Side-chain changes in a minibinder against a bacterial flavin reductase like protein

The target was a bacterial protein containing a flavin reductase like domain. The site consisted largely of loops, flanked by helices and strands, and mixed aromatic side chains with charged and polar groups.

Target sequence: MRNELPPENAYRILESGPIVLVSTRGADGRANLMTMGFHMMMQHEPPLVGAIIGPWDYSHQALSETGECVLAVPTVDLAETVVDIGNCSGDALDKFGHFGLTPVPAQTVDAPLVRQCWANLECRVVDDGWARRYNLWVLEVQRIWIDTARKETRLIHHQGDGRFSVDGDTLDLGERMTKWRHLMG

Starting 68-residue minibinder: SSPKYEGGILLVESKEDLEEVLDKAAERLRKVEPVDEDLEEYIEELKEKYRELFEEEGGRLALPGGNN

Predicted complex (target, then binder):
Amino acid sequence: MRNELPPENAYRILESGPIVLVSTRGADGRANLMTMGFHMMMQHEPPLVGAIIGPWDYSHQALSETGECVLAVPTVDLAETVVDIGNCSGDALDKFGHFGLTPVPAQTVDAPLVRQCWANLECRVVDDGWARRYNLWVLEVQRIWIDTARKETRLIHHQGDGRFSVDGDTLDLGERMTKWRHLMG
Amino acid sequence: SSPKYEGGILLVESKEDLEEVLDKAAERLRKVEPVDEDLEEYIEELKEKYRELFEEEGGRLALPGGNN
């Protein structure tokens, strides 16, 4: 079962730096997935995400053609699949079919959601002015979907050289964040 | 020999693999942009940049991204 989050809550998902899958659908109608760790929250409202996607990535073509993608957030149970997705090119392979992943129609973009991922963020490119110089694409999050029925919710974070950390304990330090509490109201 | 993809990183460990990656990037760019002098200048600058980085890093270069 999927619940919607307000798009301005994208930071609750992405600020921790998890590995994501970038889902695209090119002008030819082909869907693809790439593994990406190089993303950053840039702004809460409107929710902006910086993503590093170079012309050496097959998904670059679809993103250039459509200005649309989905950022799908896998949990640790998909870790091996996430690595395998990053090890092959979508120009030679239907990655959804090959890896047994289920594309689901999105609401605001043509790129599919990934059913097996805990979160799916529908995105549109709002600024590609630094794509040539820095491989930087500024995405605005349109919709957020969370799989609330999922038992495994721990995300994975690439540490380099094929090592990943897995989410651990949550610390609630809200009462110590006195300045931030005033902003929360 | 082919470039390696490790956990969303494209690892290039030979000059031959670097040229293959850069040529594929150029092919992809030509599919999505008008093929003109501006694009060809950008492709040349892109190739020169990463050739220089490859040499500076001792014949090894890691590029962020999924795959080629």

All structures and outcomes here were computed predictions, and none was measured in a laboratory. Each mutant was made from, and compared with, the best design so far, called the template. Changed residues belong to the binder, and the partners they contact belong to the target.

The first mutant combined Ala25 to Phe, in the binder's first helix, with Leu63 to Ile, in its second strand. Ala25 had rested on target Pro55, and Leu63 on Trp56. The pair was predicted to diminish binding greatly. The mutant could not be placed reliably on the target. A phenyl ring may have been too bulky beside Pro55, although the two changes were not separated.

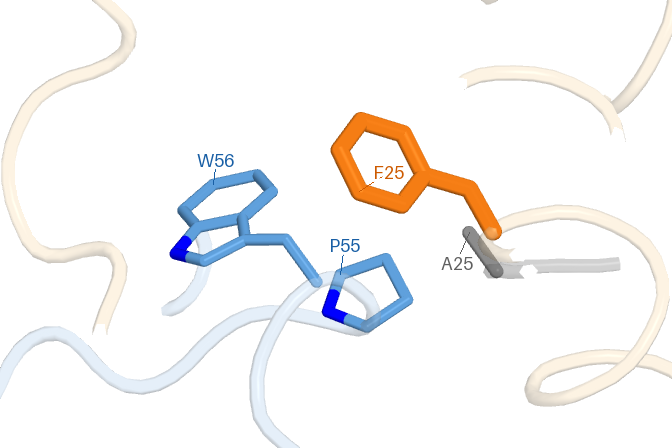
Ala25 to Phe near Pro55 and Trp56, with the old side chain gray, the new one orange and target residues blue. In every panel, a dashed line is a polar contact in that particular model; the text follows the consensus of the predictions, so the two can differ.

Gly7 to Phe, Leu39 to Val and Pro64 to Ala were made together. Gly7, in a loop, had grazed target Thr35, His158 and Phe164, and Leu39, in the second helix, had grazed Arg132. Pro64, in the second strand, had lain against Phe38, Ile52 and Trp56, with a backbone hydrogen bond to Trp56. This combination was expected to hurt. Its binding geometry was uncertain, leaving no contacts to explain the loss.

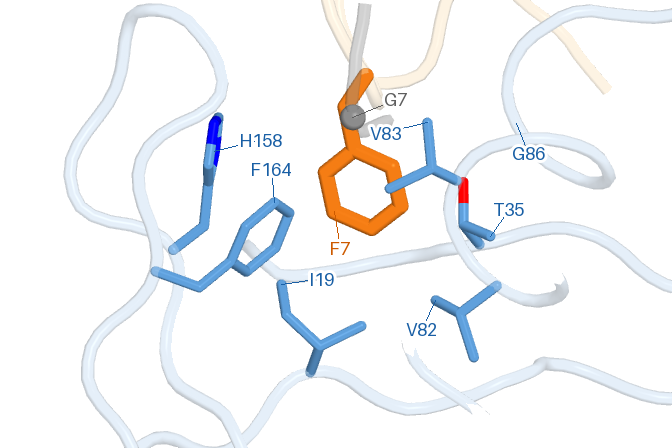
Gly7 to Phe, with target Ile19, Thr35, Val83, His158 and Phe164.

Tyr5 to His altered a loop residue that lay on target Gly86 and Asn87. Predicted binding was essentially unchanged. Histidine kept both partners, suggesting that either polar ring suited this surface. The template was retained.

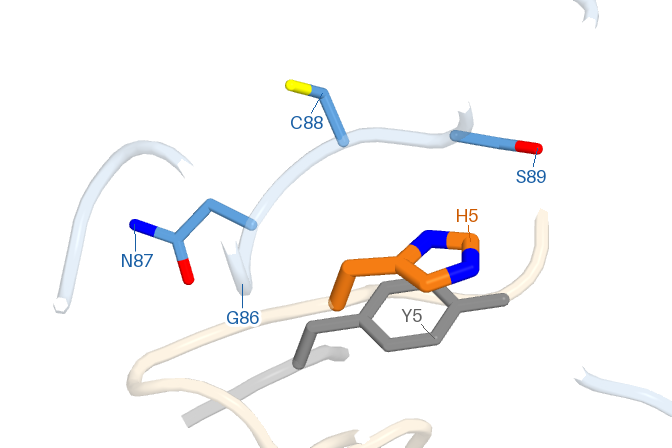
Tyr5 to His beside target residues Gly86 through Ser89.

Val32, in the first helix, had leaned on target Gln61, Ser64 and Glu65. Changing Val32 to Thr was expected neither to help nor to hurt, and it was not adopted. Threonine still met Gln61 and Glu65, though binder Asp38 lost its salt bridge to Arg132. This polar patch apparently accepted a hydroxyl in place of a methyl group.

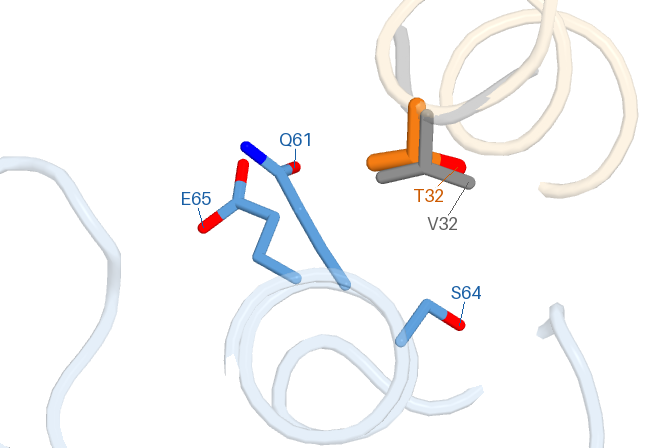
Val32 to Thr against target Gln61, Ser64 and Glu65.

Another mutant carried Leu29 to Asp, Glu33 to Leu and Tyr50 to Met. Leu29 in the first helix had contacted target Pro55, Glu33 in a loop had formed a salt bridge with Arg132, and Tyr50 in the second helix had contacted Trp56. Together the changes were expected to hurt badly. No dependable complex emerged. Placing a charge by proline, removing a charge pair and losing an aromatic ring were all plausible causes.

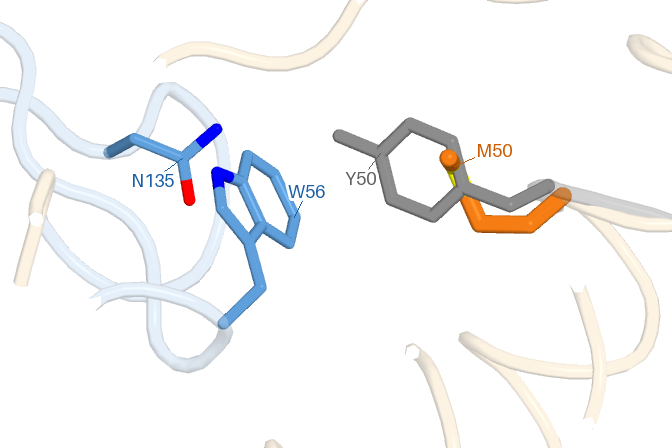
Tyr50 to Met, overlaid on the earlier design's pose, with target Trp56 and Asn135.

Gly8 to Asp was then paired with Pro64 to Ala. Gly8, in a loop, had only brushed target Thr35, while Pro64 had sat against Phe38, Ile52 and Trp56. The pair was predicted to boost binding greatly and became the template. Asp8 settled against Ile19, Thr35, Met36, Gly37 and His158, hydrogen bonding to His158 and the Gly37 backbone. Ala64 kept the Phe38 contact and the backbone bond to Trp56, and binder Gly7 gained a backbone bond to Asn87. The carboxylate seemed to engage polar groups that glycine could not reach.

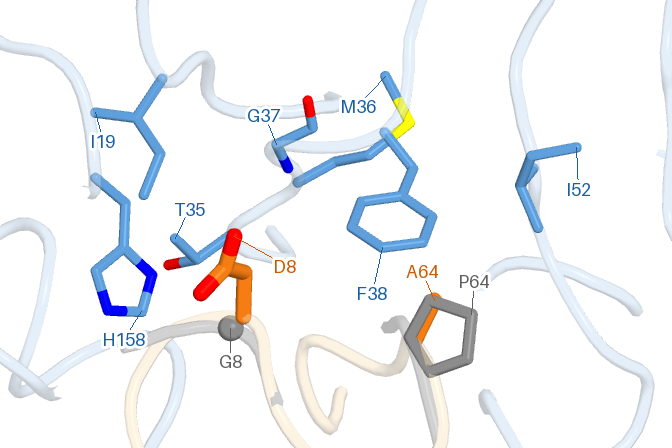
Pro64 to Ala and Gly8 to Asp, with target Ile19, Thr35, Gly37, Phe38, Ile52 and His158.

Asp8 to Gly removed the side chain bonded to target Gly37 and His158 while leaving Ala64 in place. A large drop in binding was predicted. Gly8 made no lasting contact, and binder Val21 and Ala64 lost interactions with Trp56. This isolated the aspartate as important, perhaps as an anchor that also steadied other parts of the interface.

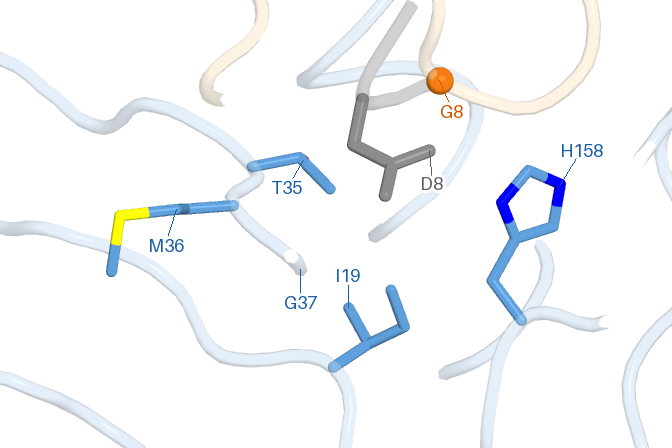
Asp8 to Gly near target Ile19, Thr35, Met36, Gly37 and His158.

Gly7 to Phe was next made alone, in a template where the glycine backbone bonded to target Asn87. It was expected to hurt severely. The ring reached Ile19, Thr35, Val82, Val83, His158 and Phe164, and the backbone now bonded to Thr35 instead. However, binder Asp8 lost Ile19 and Gly66 lost its backbone bond to Thr35. Phenylalanine probably competed for the space its neighbor used, despite finding hydrophobic partners.

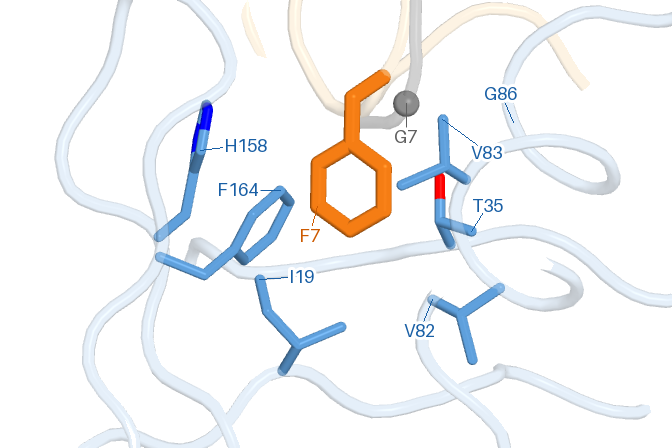
Gly7 to Phe among target Ile19, Thr35, Val82, Val83, His158 and Phe164.

Arg28 to Phe replaced a first-helix residue that had bonded to the target's Trp56 backbone, lain along Tyr58 and formed a salt bridge with Asp91. The change was predicted to diminish binding. Phe28 lay against Trp56, Asp57 and Tyr58, but ring packing apparently could not replace the arginine's charge and hydrogen bond.

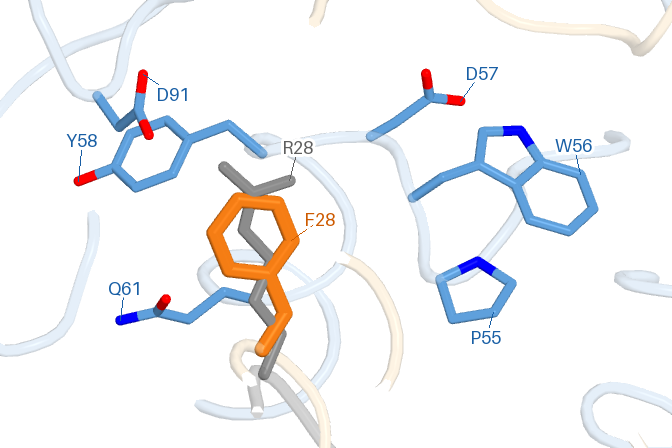
Arg28 to Phe, with target Trp56, Asp57, Tyr58 and Asp91.

In the second helix, Tyr50 had rested against target Trp56. Tyr50 to Gln was expected to hurt. Glutamine still touched Trp56, and binder Leu46 joined it, but Val21 lost that contact and Gly66 lost its bond to Thr35. A flexible amide was probably a poorer partner for the indole than an aromatic ring.

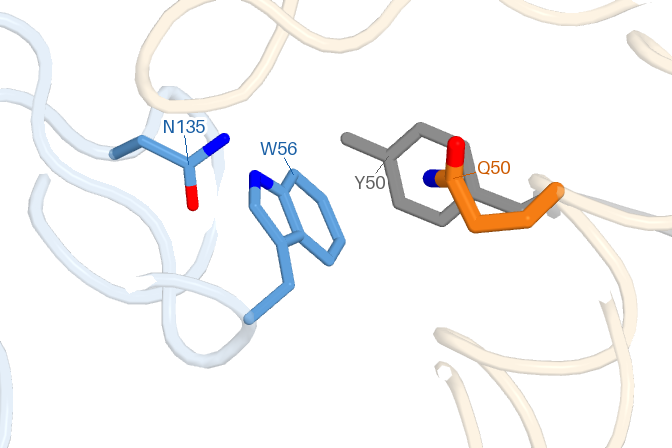
Tyr50 to Gln beside target Trp56 and Asn135.

Leu46 to Ile shifted the branch point of a second-helix residue that only skimmed target Pro55. The model predicted that this would diminish binding sharply. Ile46 skimmed Pro55 as before, and binder Ile9 lost His158. These contacts did not explain so large an effect; a beta-branched side chain may have disturbed the helix or the binder's core.

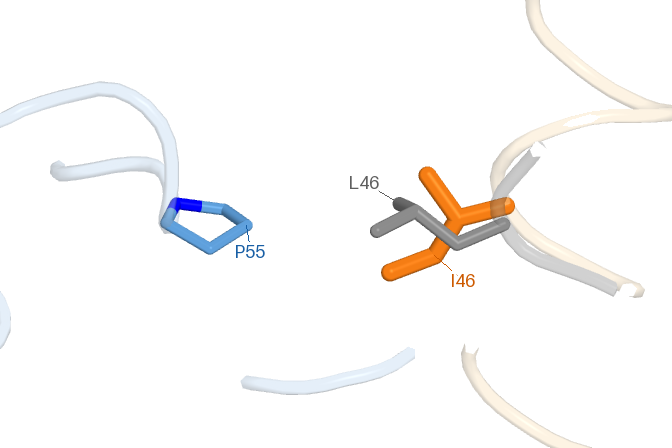
Leu46 to Ile near target Pro55.

Leu10, in the first strand, had pressed against target Trp56. Leu10 to Trp was expected to hurt. The new ring made no sustained contact with the target, and binder Gly7 lost its bond to Asn87. Tryptophan may have been too large for the space.

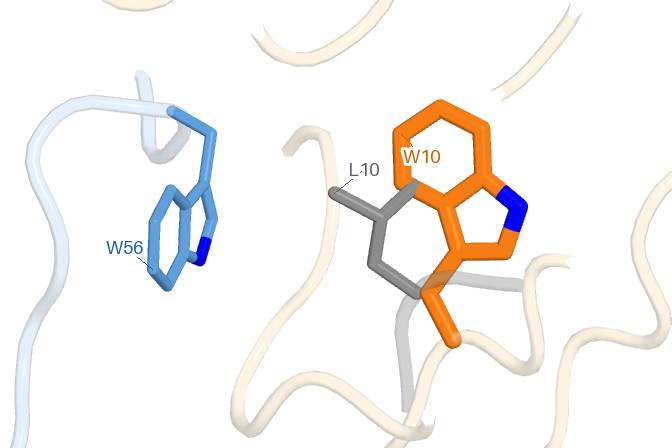
Leu10 to Trp beside target Trp56.

Leu10 to Val shortened the same side chain facing target Trp56. This was predicted to diminish binding as well. Valine had no consistent partner, and binder Gly66 lost its bond to Thr35. With both larger and smaller residues losing Trp56, leucine appeared to offer the appropriate reach and shape.

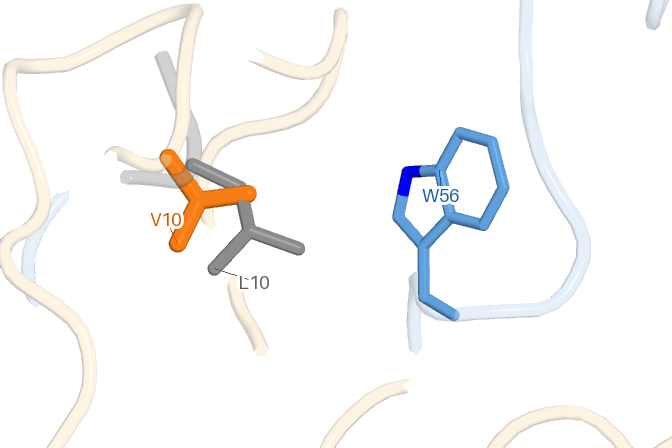
Leu10 to Val beside target Trp56.

Asn67 to Asp added a negative charge to the C-terminal loop. In this template the asparagine had only loosely approached target Leu33, Met34, Asp57, Gly86, Cys88, Gly90 and Lys95. The change was predicted to boost binding and was carried forward. Asp67 formed a salt bridge with Lys95 and hydrogen bonds to Asn32, Ser59 and the backbones of Ser59 and Gly90. It also lay against Met34, Asp57 and Tyr58, bonding to the latter two through its own backbone. A pocket offering hydrogen-bond donors and a lysine probably suited a carboxylate better than a neutral amide.

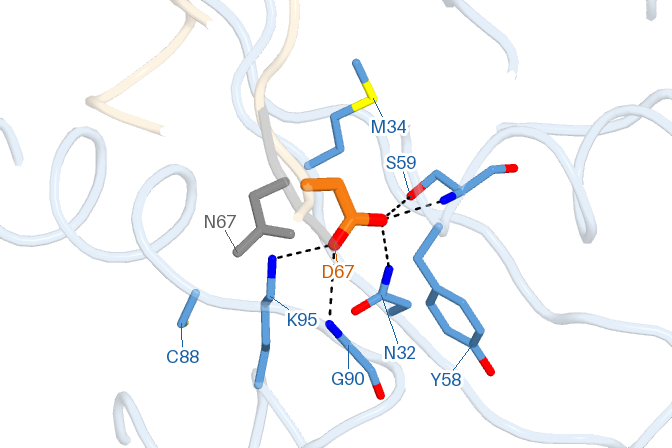
Asn67 to Asp, with target Asn32, Met34, Tyr58, Ser59, Gly90 and Lys95.

Glu6 to Thr, Glu41 to Lys and Asn68 to Tyr were introduced together. Glu6, in a loop, had grazed target Asn87, and Glu41, in the second helix, had no stable partner. The terminal Asn68 had rested on Ser89 and bonded to it through its backbone. The set was expected to help, and all three changes entered the template. Tyr68 lay on Trp56, with backbone bonds to Asp57 and Ser89. Thr6 remained marginal, Lys41 stayed clear of the target, and binder Ile9 gained Phe38 and Gly160. Added aromatic packing was a plausible reason, but no change could be credited individually.

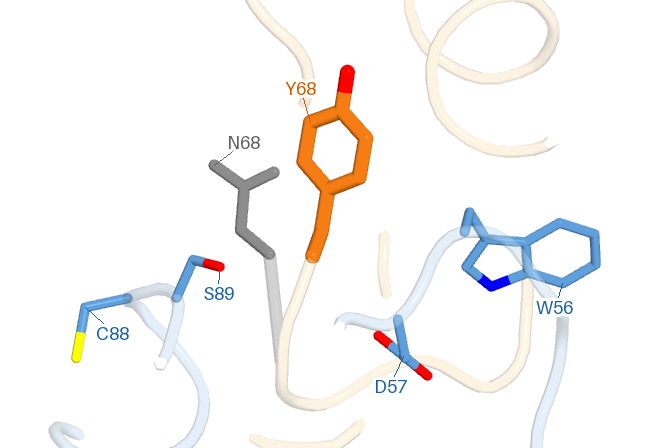
Asn68 to Tyr, with target Trp56, Asp57, Cys88 and Ser89.

A further mutant combined Leu29 to Trp, Tyr42 to Phe and Gly66 to Arg. The helical residues Leu29 and Tyr42 had contacted target Pro55 and Arg132, respectively, and the loop backbone at Gly66 had bonded to Thr35 and Asp57. The combination was predicted to diminish binding heavily. Trp29 added His60, Ala131 and Arg132, Phe42 kept Arg132, and Arg66 formed a salt bridge with Asp57 but lost the Thr35 bond. Binder Gly7 lost Asn87, and Asp8 lost Ile19 and Thr35. The added bulk may have displaced the loop carrying Asp8.

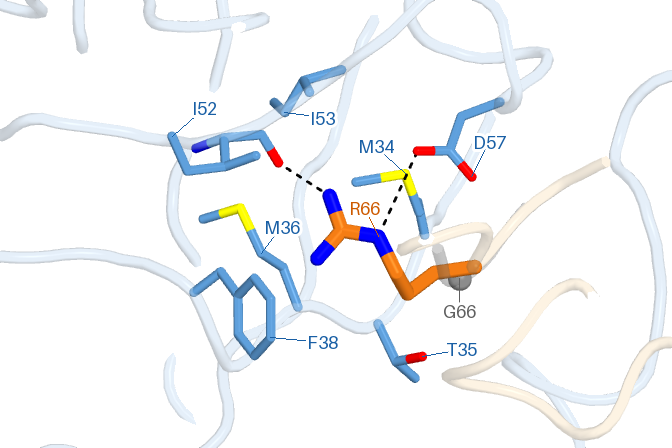
Gly66 to Arg, with target Met34, Thr35, Phe38, Ile52 and Asp57.

Ala25 to Gln lengthened the first-helix residue that now sat against target Pro55 and Trp56. It was expected to hurt considerably. Glutamine kept both partners, but binder Val21 lost Trp56, Ile9 lost Phe38, and Lys49 lost a hydrogen bond to the Arg133 backbone. As with phenylalanine earlier, a larger residue here may have held the helix away from the target.

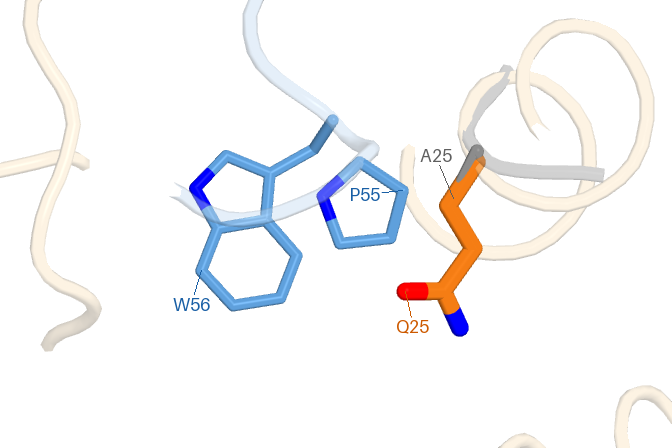
Ala25 to Gln against target Pro55 and Trp56.

Tyr5 to Met, Val21 to Lys and Gly66 to Glu were made in one mutant. Tyr5 had touched target Asn87, Val21 in the first helix had touched Trp56, and Gly66 had bonded to Thr35 and Asp57. Binding was predicted to diminish steeply. Met5 moved to Asp161, and Lys21 lost steady contact. Glu66 formed a salt bridge with Lys95 but gave up the Thr35 bond, and binder Asp67 lost its bond to Asn32. Lost packing on Trp56 or competition between the adjacent carboxylates could have been responsible.

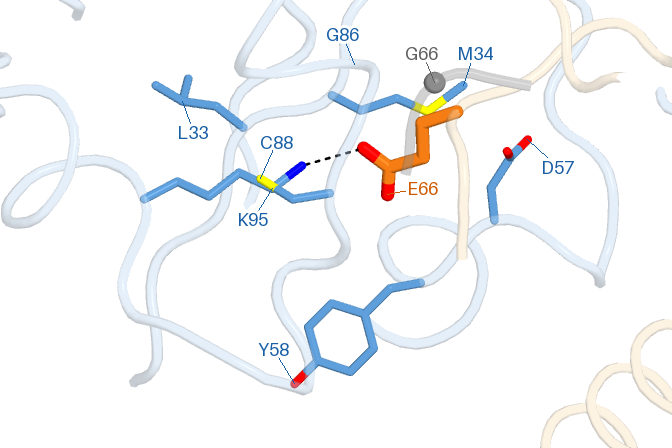
Gly66 to Glu, with target Met34, Asp57, Gly86 and Lys95.

The best design overall carried Glu6 to Thr, Gly8 to Asp, Glu41 to Lys, Pro64 to Ala, Asn67 to Asp and Asn68 to Tyr. It was predicted to bind far better than the starting design, with a confidently modelled interface.

Final sequence: SSPKYTGDILLVESKEDLEEVLDKAAERLRKVEPVDEDLEKYIEELKEKYRELFEEEGGRLALAGGDY

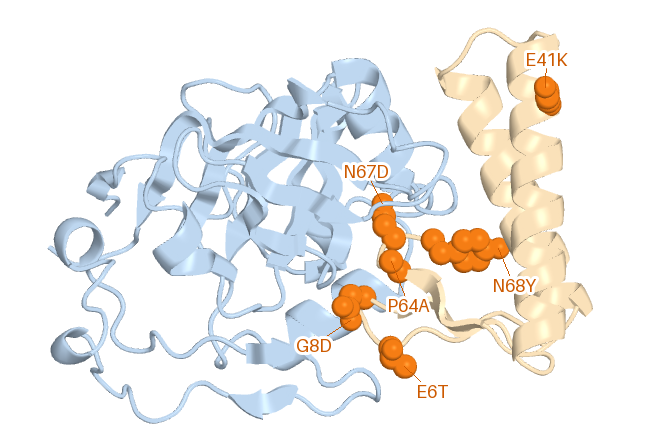
The final complex, with the target pale blue, the binder pale orange and side chains differing from the start as orange spheres.

The predictions favored a close-fitting, largely hydrophobic surround for target Pro55 and Trp56, supplied by binder Leu10, Val21, Ala25, Leu29, Tyr50, Leu63 and Tyr68. Single changes supported leucine at 10, a small residue at 25, an aromatic ring at 50 and leucine nearby at 46. They also supported three charged anchors: Asp8 toward target His158 and the Gly37 backbone, Asp67 toward Lys95 and its neighboring donors, and Arg28 toward Asp91. Positions 5 and 32 tolerated conservative replacements.

The predictions disfavored bulk at Gly7 and probably at Gly66, which was changed only in combination; both glycines bonded to the target through their backbones. New contacts that came at the expense of the existing anchors or the packing around Trp56 generally accompanied weaker predicted binding.